# Fitting a minibinder to an AraC-type DNA-binding domain

The chemical problem at this site was a mixed surface: aromatic and aliphatic side chains on short helices, with arginines scattered among them. A binder had to cover oily patches while accommodating the positive charges next door. The target was a bacterial AraC-type DNA-binding domain, and the binder an 89-residue design with three helices.

Target sequence: MHEMPTVAGLAQEAGLSRSVFFERFRRAVGVTPMEYLLAWRMALAKNLLRREGGGIAEVAVRVGYGSASTFSVAFSRHVGLPPAAYAREHSQSA

Starting binder: SDDLPPEEKEIVKIFRENQAEKPELSLEVNDPELKAKLVFDASMILGMYLTKVEKAPDEKKRKKILKKYRKLMKKFRKYQRKQLKKAAQ

Co-folded model of the target and the binder:
């Protein structure tokens, strides 16, 4: 019984390259799948930083980065503020 | 500007809803690598079905493709929930 097709299986069945599907995605969504994932991770990071709790390193791990340093660079580039500055300006704690 | 077929717009809407979490379901991701894989899987499925809609000969075929996409994404959403629950344990 086939419960759920895998992405690899779907691509093989269609006989098309992954790049064809990604370009069609980009035309419809406005960004590549990689850019979409990045934006999603940054949106999650913003939510975690606004909520009280763990430090930057914990947020980095939760959104899928191997280090706080790598996360902070990506976050700053995408959001325009370092994570600590963002948390301070948007924190819900007083 | 070129208007997209209604079926294509609906397919994209279903994709966005599948990736968006409801406020009460905006839970922390326990396994971000698994979540990233699920996002890429959904993106590949979207690209495939948009290609199918683009190549469809008429509106009847586009509606059939949309119906199949809805069904697949229901299964995919159940699969996502099962995988994320298993990773949380």
């Amino acid at each position: 019984m086939h419960e759920m097709p895998t992405v690899a299986g779907l691509a093989q069945e269609a006989g098309l390259s992954r790049s064809v599907f990604f370009e069609r995605f980009r035309r419809a969504v406005g960004v590549t799948p990689m850019e979409y994932l990045l934006a999603w991770r940054m949106a999650l990071a913003k939510n975690l930083l606004r909520r009280e709790g763990g430090g930057i390193a914990e947020v980095a791990v939760r959104v899928g980065y191997g280090s706080a340093s790598t996360f902070s660079v990506a976050f700053s580039r995408h959001v325009g503020l370092p994570p600590a500055a963002y948390a301070r300006e948007h924190s819900q704690s007083a | 500007s070129d208007d997209l077929p209604p079926e294509e717009k609906e397919i994209v809407k279903i994709f966005r809803e599948n990736q968006a979490e409801k406020p009460e379901l905006s839970l922390e991701v326990n396994d971000p690598e698994l979540k990233a894989k699920l996002v890429f899987d959904a993106s590949m499925i979207l690209g495939m079905y948009l290609t199918k809609v683009e190549k469809a000969p008429d509106e009847k075929k586009r509606k059939k493709i949309l119906k199949k996409y809805r069904k697949l994404m229901k299964k995919f959403r159940k699969y996502q929930r099962k995988q994320l629950k298993k990773a949380a344990q």

Every structure and every change in binding described here came from a computer prediction, not from an experiment. Each variant carried paired edits and was compared with the baseline, meaning the best design up to that point.

## Helices 1 and 2 across the target's face

The first variant was P32A/M44A, both in binder helix 2. P32 had rested against target G64, and M44 against target V7, R18 and F21. Predicted affinity hardly moved. A32 sat on target V63, while A44 kept only target V7. Binder L27 and K75 picked up target L44 and H2, which may have compensated for the shorter side chain. The starting design remained the baseline.

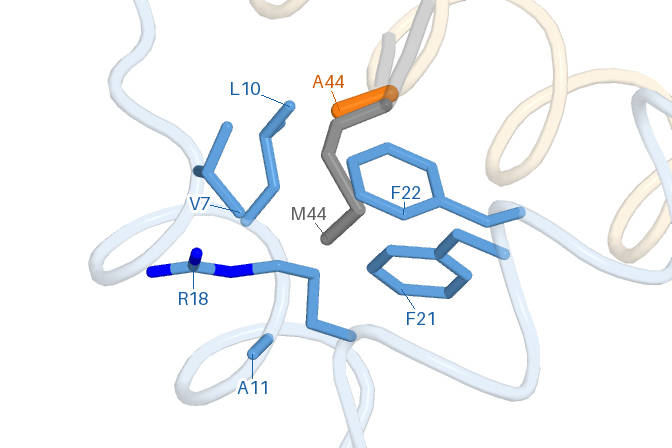
M44A near target V7, R18 and F21, with the old side chain gray, the new one orange and target residues blue. Each close-up shows one of several predicted models, with close polar atoms joined by dashes; some don't hold up in repeat predictions, and the text doesn't count them.

F15M/D41Y changed a helix 1 ring lying on target F25 and Y36, and a helix 2 aspartate touching target V7. Computed binding went down sharply. No reliable pose emerged, so there were no new contacts to read. Losing the aromatic packing or crowding position 41 could each have been responsible.

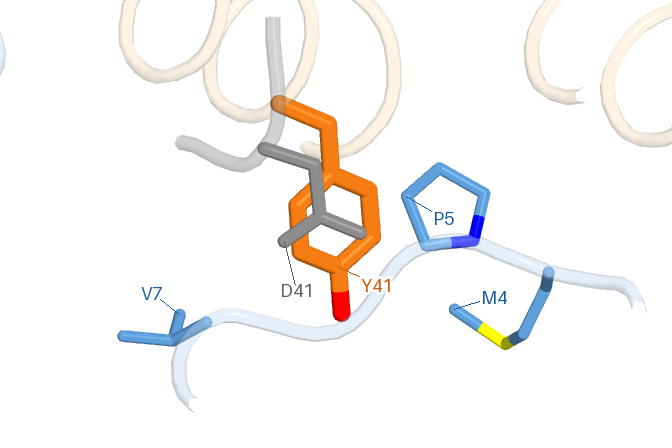
D41Y beside target M4, P5 and V7.

E8Y/V12W put large aromatics into helix 1, where E8 had formed a salt bridge with target R24 and V12 had only grazed target A28. This variant was predicted to bind much worse, and its placement was uncertain. Tyrosine could not supply the negative charge, and tryptophan may have been too bulky for the spot.

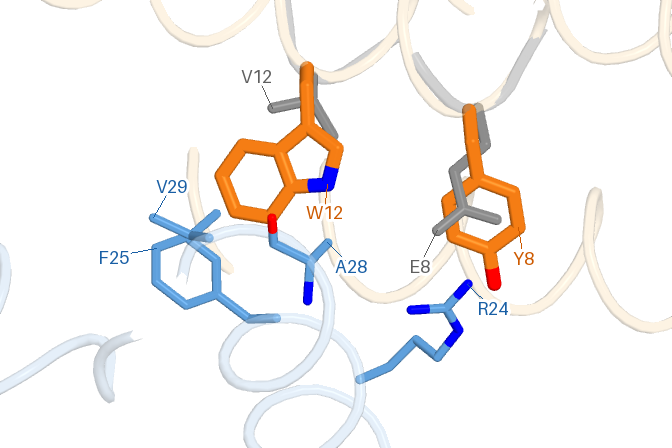
V12W and E8Y laid onto the earlier design's pose, near target R24, F25, A28 and V29.

In E8S/L50I, the same salt-bridging glutamate changed along with helix 2's L50, which had brushed target R24 and A28. The pair underperformed in silico. S8 made no lasting contact, although I50 settled against target R24 and A28 and binder L4, L27 and T51 gained contacts. The extra packing apparently did not repay the lost charge pair.

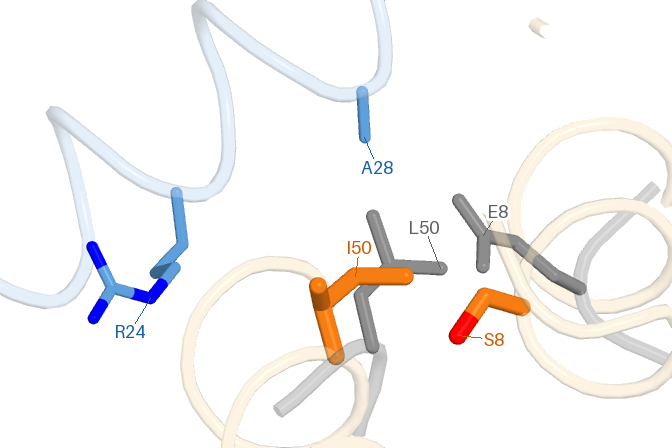
L50I and E8S with target R24 and A28.

Next came Q19Y/L46F. Q19, in helix 1, had leaned on target Y36, and L46, in helix 2, on target F25. By the model, the result was far less likely to bind. Without a trustworthy pose the cause stayed open, though both edits added rigid rings where smaller side chains had already reached the target.

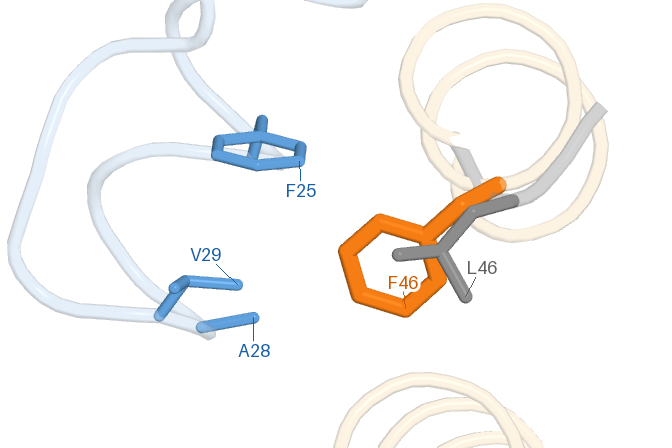
L46F near target F25, A28 and V29.

## The edges of the interface

E8Q/F76L swapped the glutamate paired with target R24 for its neutral amide, and shortened a helix 3 residue covering target M4. Predicted affinity decreased steeply, and the complex had no dependable arrangement. Glutamine preserves glutamate's size, so the missing charge was a suspect, but so was the missing ring.

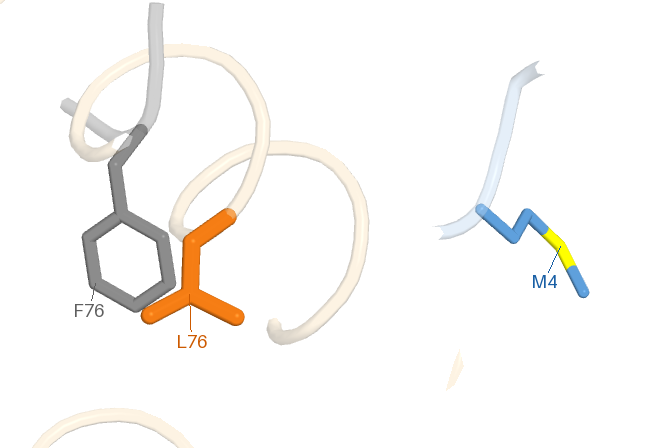
F76L next to target M4.

F15D/P32G replaced the ring on target F25 and Y36 and the proline against target G64. The model made binding much less likely and could not place the binder with confidence. Aspartate is a poor partner for an aromatic patch, and glycine may have loosened the start of helix 2, which alanine would do less.

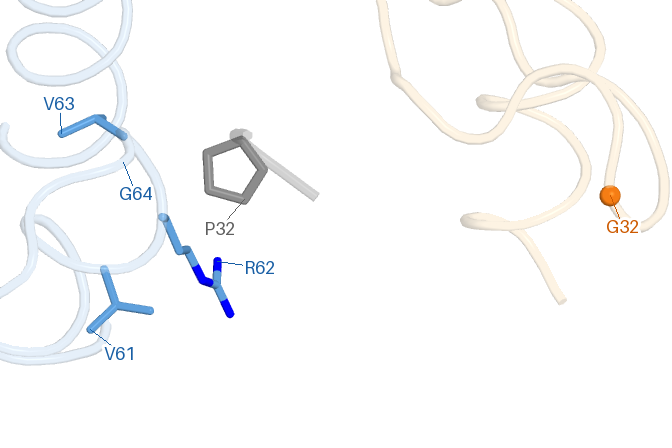
P32G laid onto the earlier design's pose, by target V61, R62, V63 and G64.

With E8N/K75E, the partner of target R24 became asparagine, and a helix 3 lysine that skimmed target M4 reversed its charge. Computed binding fell a long way, leaving no credible pose. The effect of K75E could not be separated out, but every variant lacking E8 had so far lost predicted affinity.

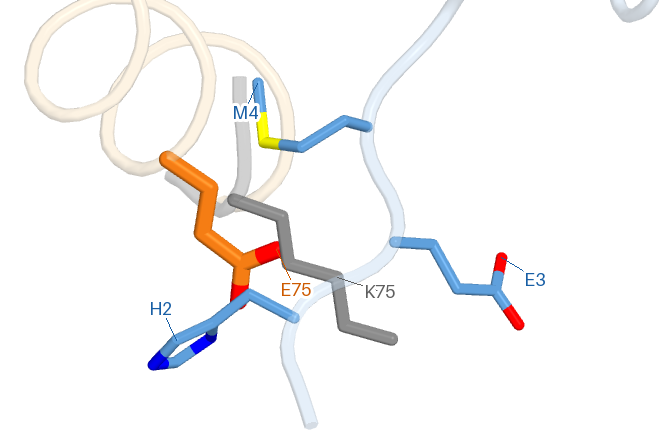
K75E near target H2, E3 and M4.

P32G/E54K altered both ends of helix 2: the proline at target G64, and another glutamate bridging to target R24. The variant underperformed badly in silico, again with an unresolved pose. Lysine would be expected to repel that arginine, although glycine at 32 was an equally available explanation. The starting design was still the baseline.

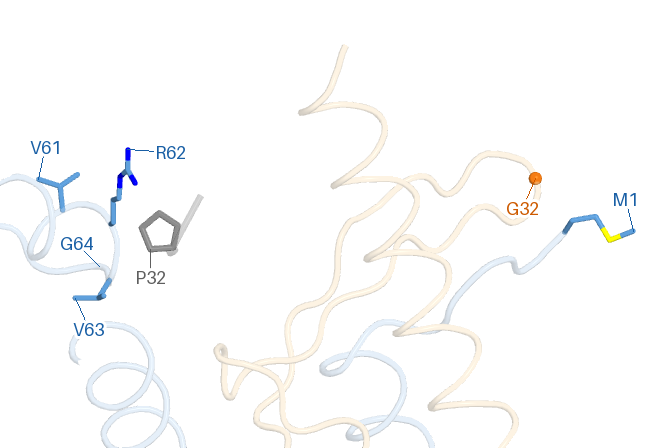
P32G laid onto the earlier design's pose, with target V61, R62, V63 and G64.

## Helix 2 along the aromatic surface

D2E/K35L combined an edit near the binder's N-terminus, where D2 had no stable target contact, with one at a lysine lying on target W40. It was predicted to bind better and became the baseline. E2 stayed clear of the target and L35 kept the W40 contact. Binder K22 also reached that tryptophan, while binder L27 gained packing on target N47 and a backbone hydrogen bond to target R62. Leucine probably covered the indole without the cost of burying a charge, though it was never tested alone.

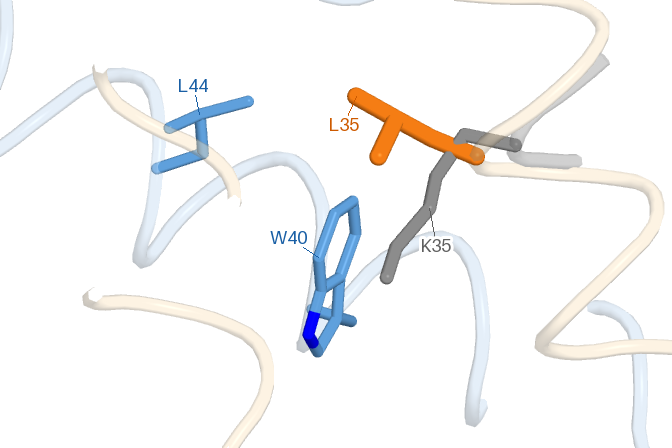
K35L beside target W40 and L44.

E8S/F40Y removed the glutamate facing target R24 and added a hydroxyl to F40, which in this baseline touched target F22. Predicted affinity dropped heavily. S8 again held no steady contact, Y40 lay on target V7 and hydrogen-bonded to target R18, and binder S26 left target W40. The new hydrogen bond evidently could not offset the lost salt bridge and rearranged packing.

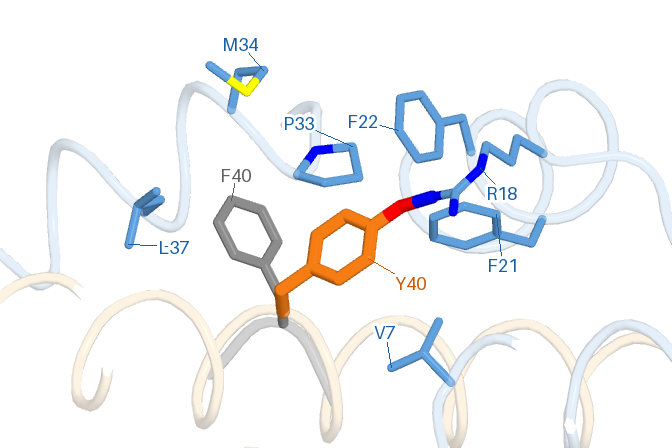
F40Y among target V7, R18, F22, P33 and M34.

S43A/M44F edited neighbours in the middle of helix 2. S43 had touched target F25, and M44 target V7, R18, F21 and F22. Computed binding stayed about level, so neither edit was kept. A43 added target P33, and F44 extended to target L10 and A11. Here a broader contact patch brought no predicted benefit.

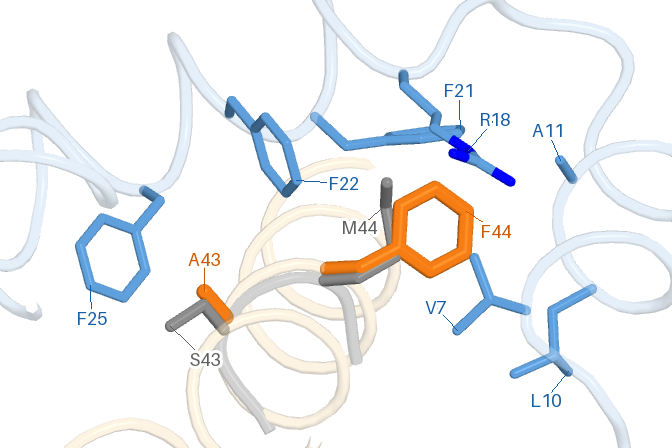
M44F and S43A with target V7, L10, A11, F21, F22 and F25.

S43I/M44E revisited the same serine on target F25 and the same methionine beside target R18. This combination outperformed the baseline in silico and replaced it. I43 nestled among target F22, F25, P33 and Y36, while E44 kept target V7 and F22 and formed a salt bridge with R18. Isoleucine plausibly filled a hydrophobic hollow that serine and alanine were too small for. How much the glutamate added was not isolated.

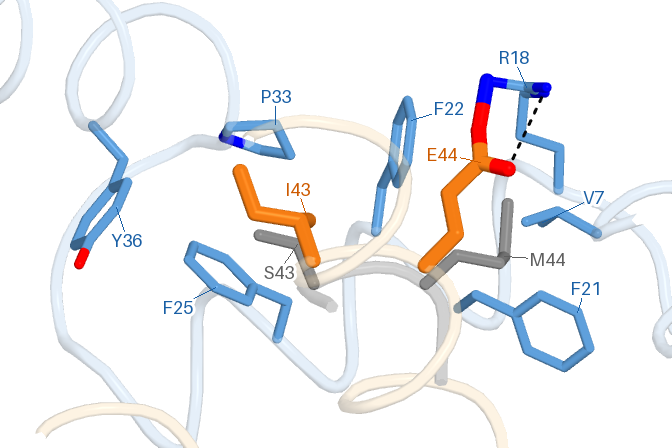
M44E and S43I with target R18, F22, F25, P33 and Y36.

L35M/M48S changed the leucine on target W40 and a methionine lying across target L10 and F21. The variant was predicted to bind far worse. M35 still reached W40, but S48 merely skimmed target A14, and binder I43 lost target F22. A polar hydroxyl may have suited that oily patch poorly, or flexible methionine may have covered the tryptophan less well than leucine.

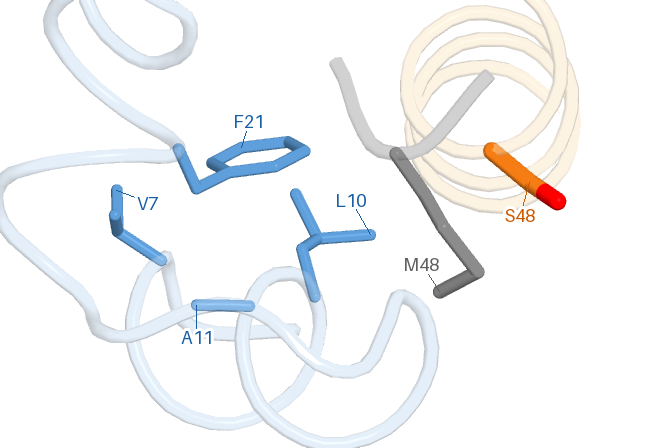
M48S near target V7, L10, A11 and F21.

## The end of helix 1, its loop and the nearby arginines

P23L/E59K replaced a helix 1 proline touching target W40 and a helix 3 glutamate with no persistent target contact. Predicted affinity increased, and both edits were carried forward. L23 spread over target W40, A43 and L44, while K59 remained off the interface and binder L27 lost target L48. The leucine's longer hydrophobic reach was the likelier cause, though an indirect effect of the charge reversal could not be excluded.

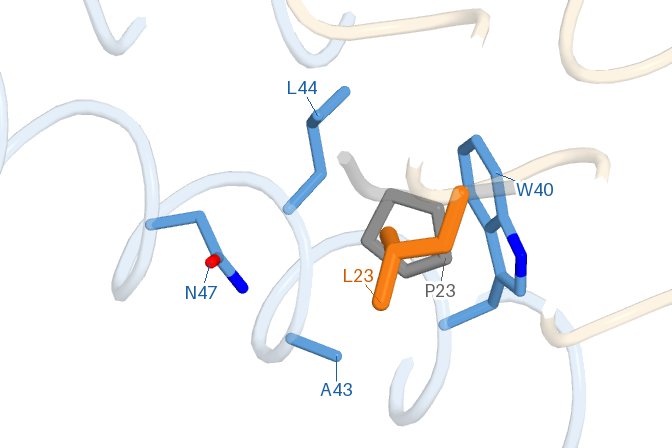
P23L against target W40, A43, L44 and N47.

E28D/Q80S shortened a loop glutamate, by now paired with target R51, and a helix 3 glutamine that made no steady contact. By the model, binding was about as likely as before, and the baseline stood. D28 retained the salt bridge and S80 stayed away from the target. The loop seemed able to present an acid of either length.

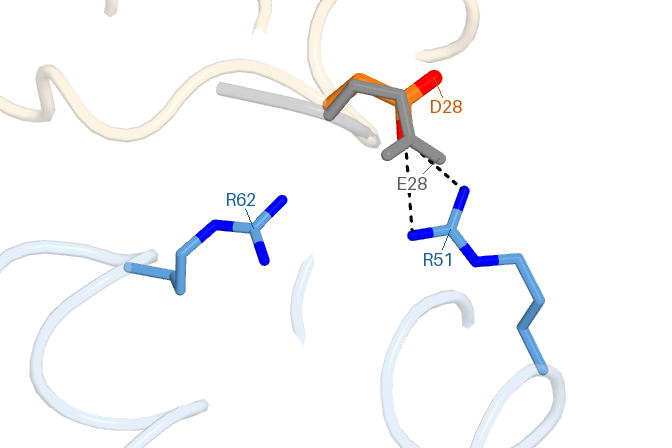
E28D with target R51 and R62.

E28Y/E44P removed the acid paired with target R51, along with the one that bridged to target R18 and touched target V7 and F22. Computed binding went down. Y28 lay against R51 and P44 against V7 and F22, but both salt bridges were gone. Binder D41 also lost target V7, and binder I43 lost target Y36. Besides the missing charges, a mid-helix proline may have distorted the neighbouring packing.

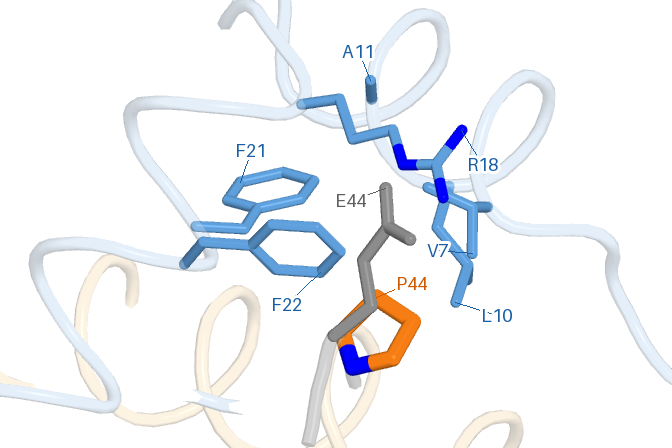
E44P near target V7, R18, F21 and F22.

In L27E/M48A, the old leucine had contacted target N47 and R51, with its backbone hydrogen-bonded to target R62, and the methionine had covered target L10 and F21. Predicted affinity was essentially unchanged, and the edits were dropped. E27 kept the backbone bond, hydrogen-bonded to N47 and formed a salt bridge with R51. A48 held on to F21 alone. Gains and losses may have cancelled, or bulk at 48 may have mattered little, so size alone did not explain the M48S variant.

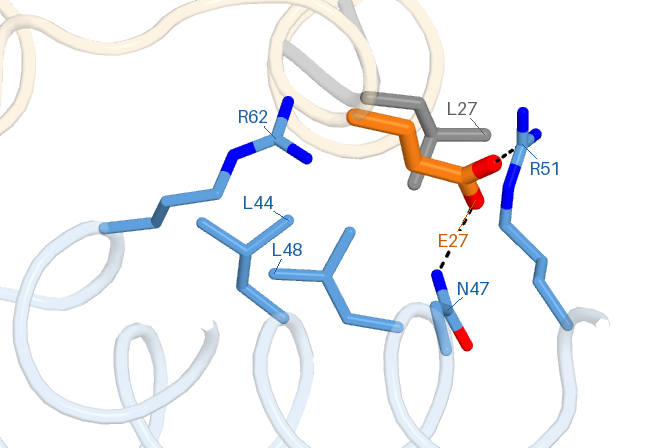
L27E among target N47, L48, R51 and R62.

K22N/E44K changed a helix 1 lysine on target W40 and reversed the charge of the glutamate paired with target R18. The variant performed about as well as the baseline in silico and was not adopted. N22 still touched W40, whereas K44 only grazed target F21. Binder Q19 gained a hydrogen bond to target Y36, and binder L27 reached target L44 and L48. The R18 salt bridge thus looked dispensable, which pointed toward isoleucine as the more useful half of S43I/M44E, without proving it.

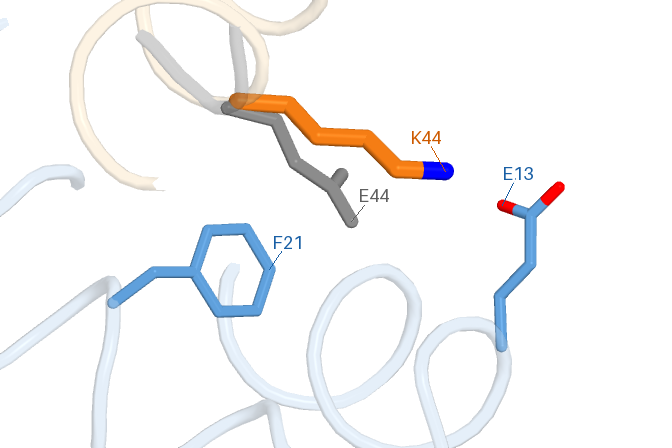
E44K near target E13 and F21, with the old binder laid onto the new pose.

## The assembled interface

The best design overall was the P23L/E59K variant, which carried D2E/P23L/K35L/S43I/M44E/E59K relative to the start. It was predicted to bind far better than the starting binder, with a confidently modelled interface.

Final binder: SEDLPPEEKEIVKIFRENQAEKLELSLEVNDPELLAKLVFDAIEILGMYLTKVEKAPDKKKRKKILKKYRKLMKKFRKYQRKQLKKAAQ

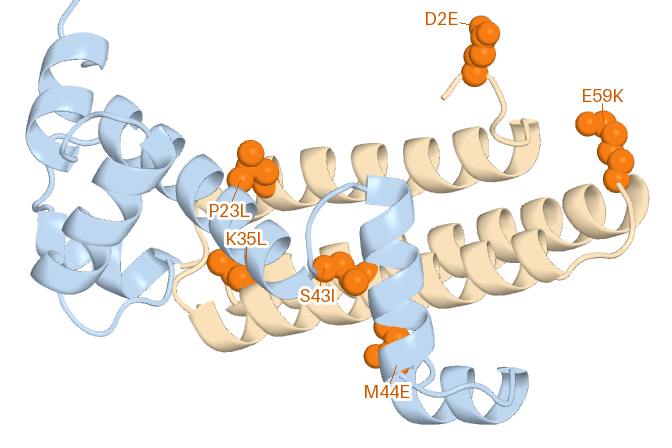
The whole final complex, with the target pale blue, the binder pale orange and side chains that differ from the start as orange spheres.

## What this target wants

The predictions favored aliphatic side chains against the target's aromatic rings: leucine at binder positions 23 and 35 around target W40, and isoleucine at 43 among target F22, F25, P33 and Y36. Each arrived with a second edit, so the individual credit was inferred. Binder F15, F40 and L46 completed this hydrophobic core, and no variant that changed them kept its predicted affinity.

Among the charges, the predictions most consistently favored glutamate at binder position 8, facing target R24, with binder E54 alongside it. An acid of either length suited binder position 28, opposite target R51. Position 44 was permissive, accepting small, aromatic and charged residues within their respective pairs.

The predictions argued against neutralizing binder E8, reversing E54, or putting glycine at 32, serine at 48 or proline at 44. Added aromatic bulk at binder positions 12, 19, 41 and 46 also appeared only in variants predicted to bind far worse. All these cautions came from paired edits, many without a reliable pose, so they marked risks more than firm rules.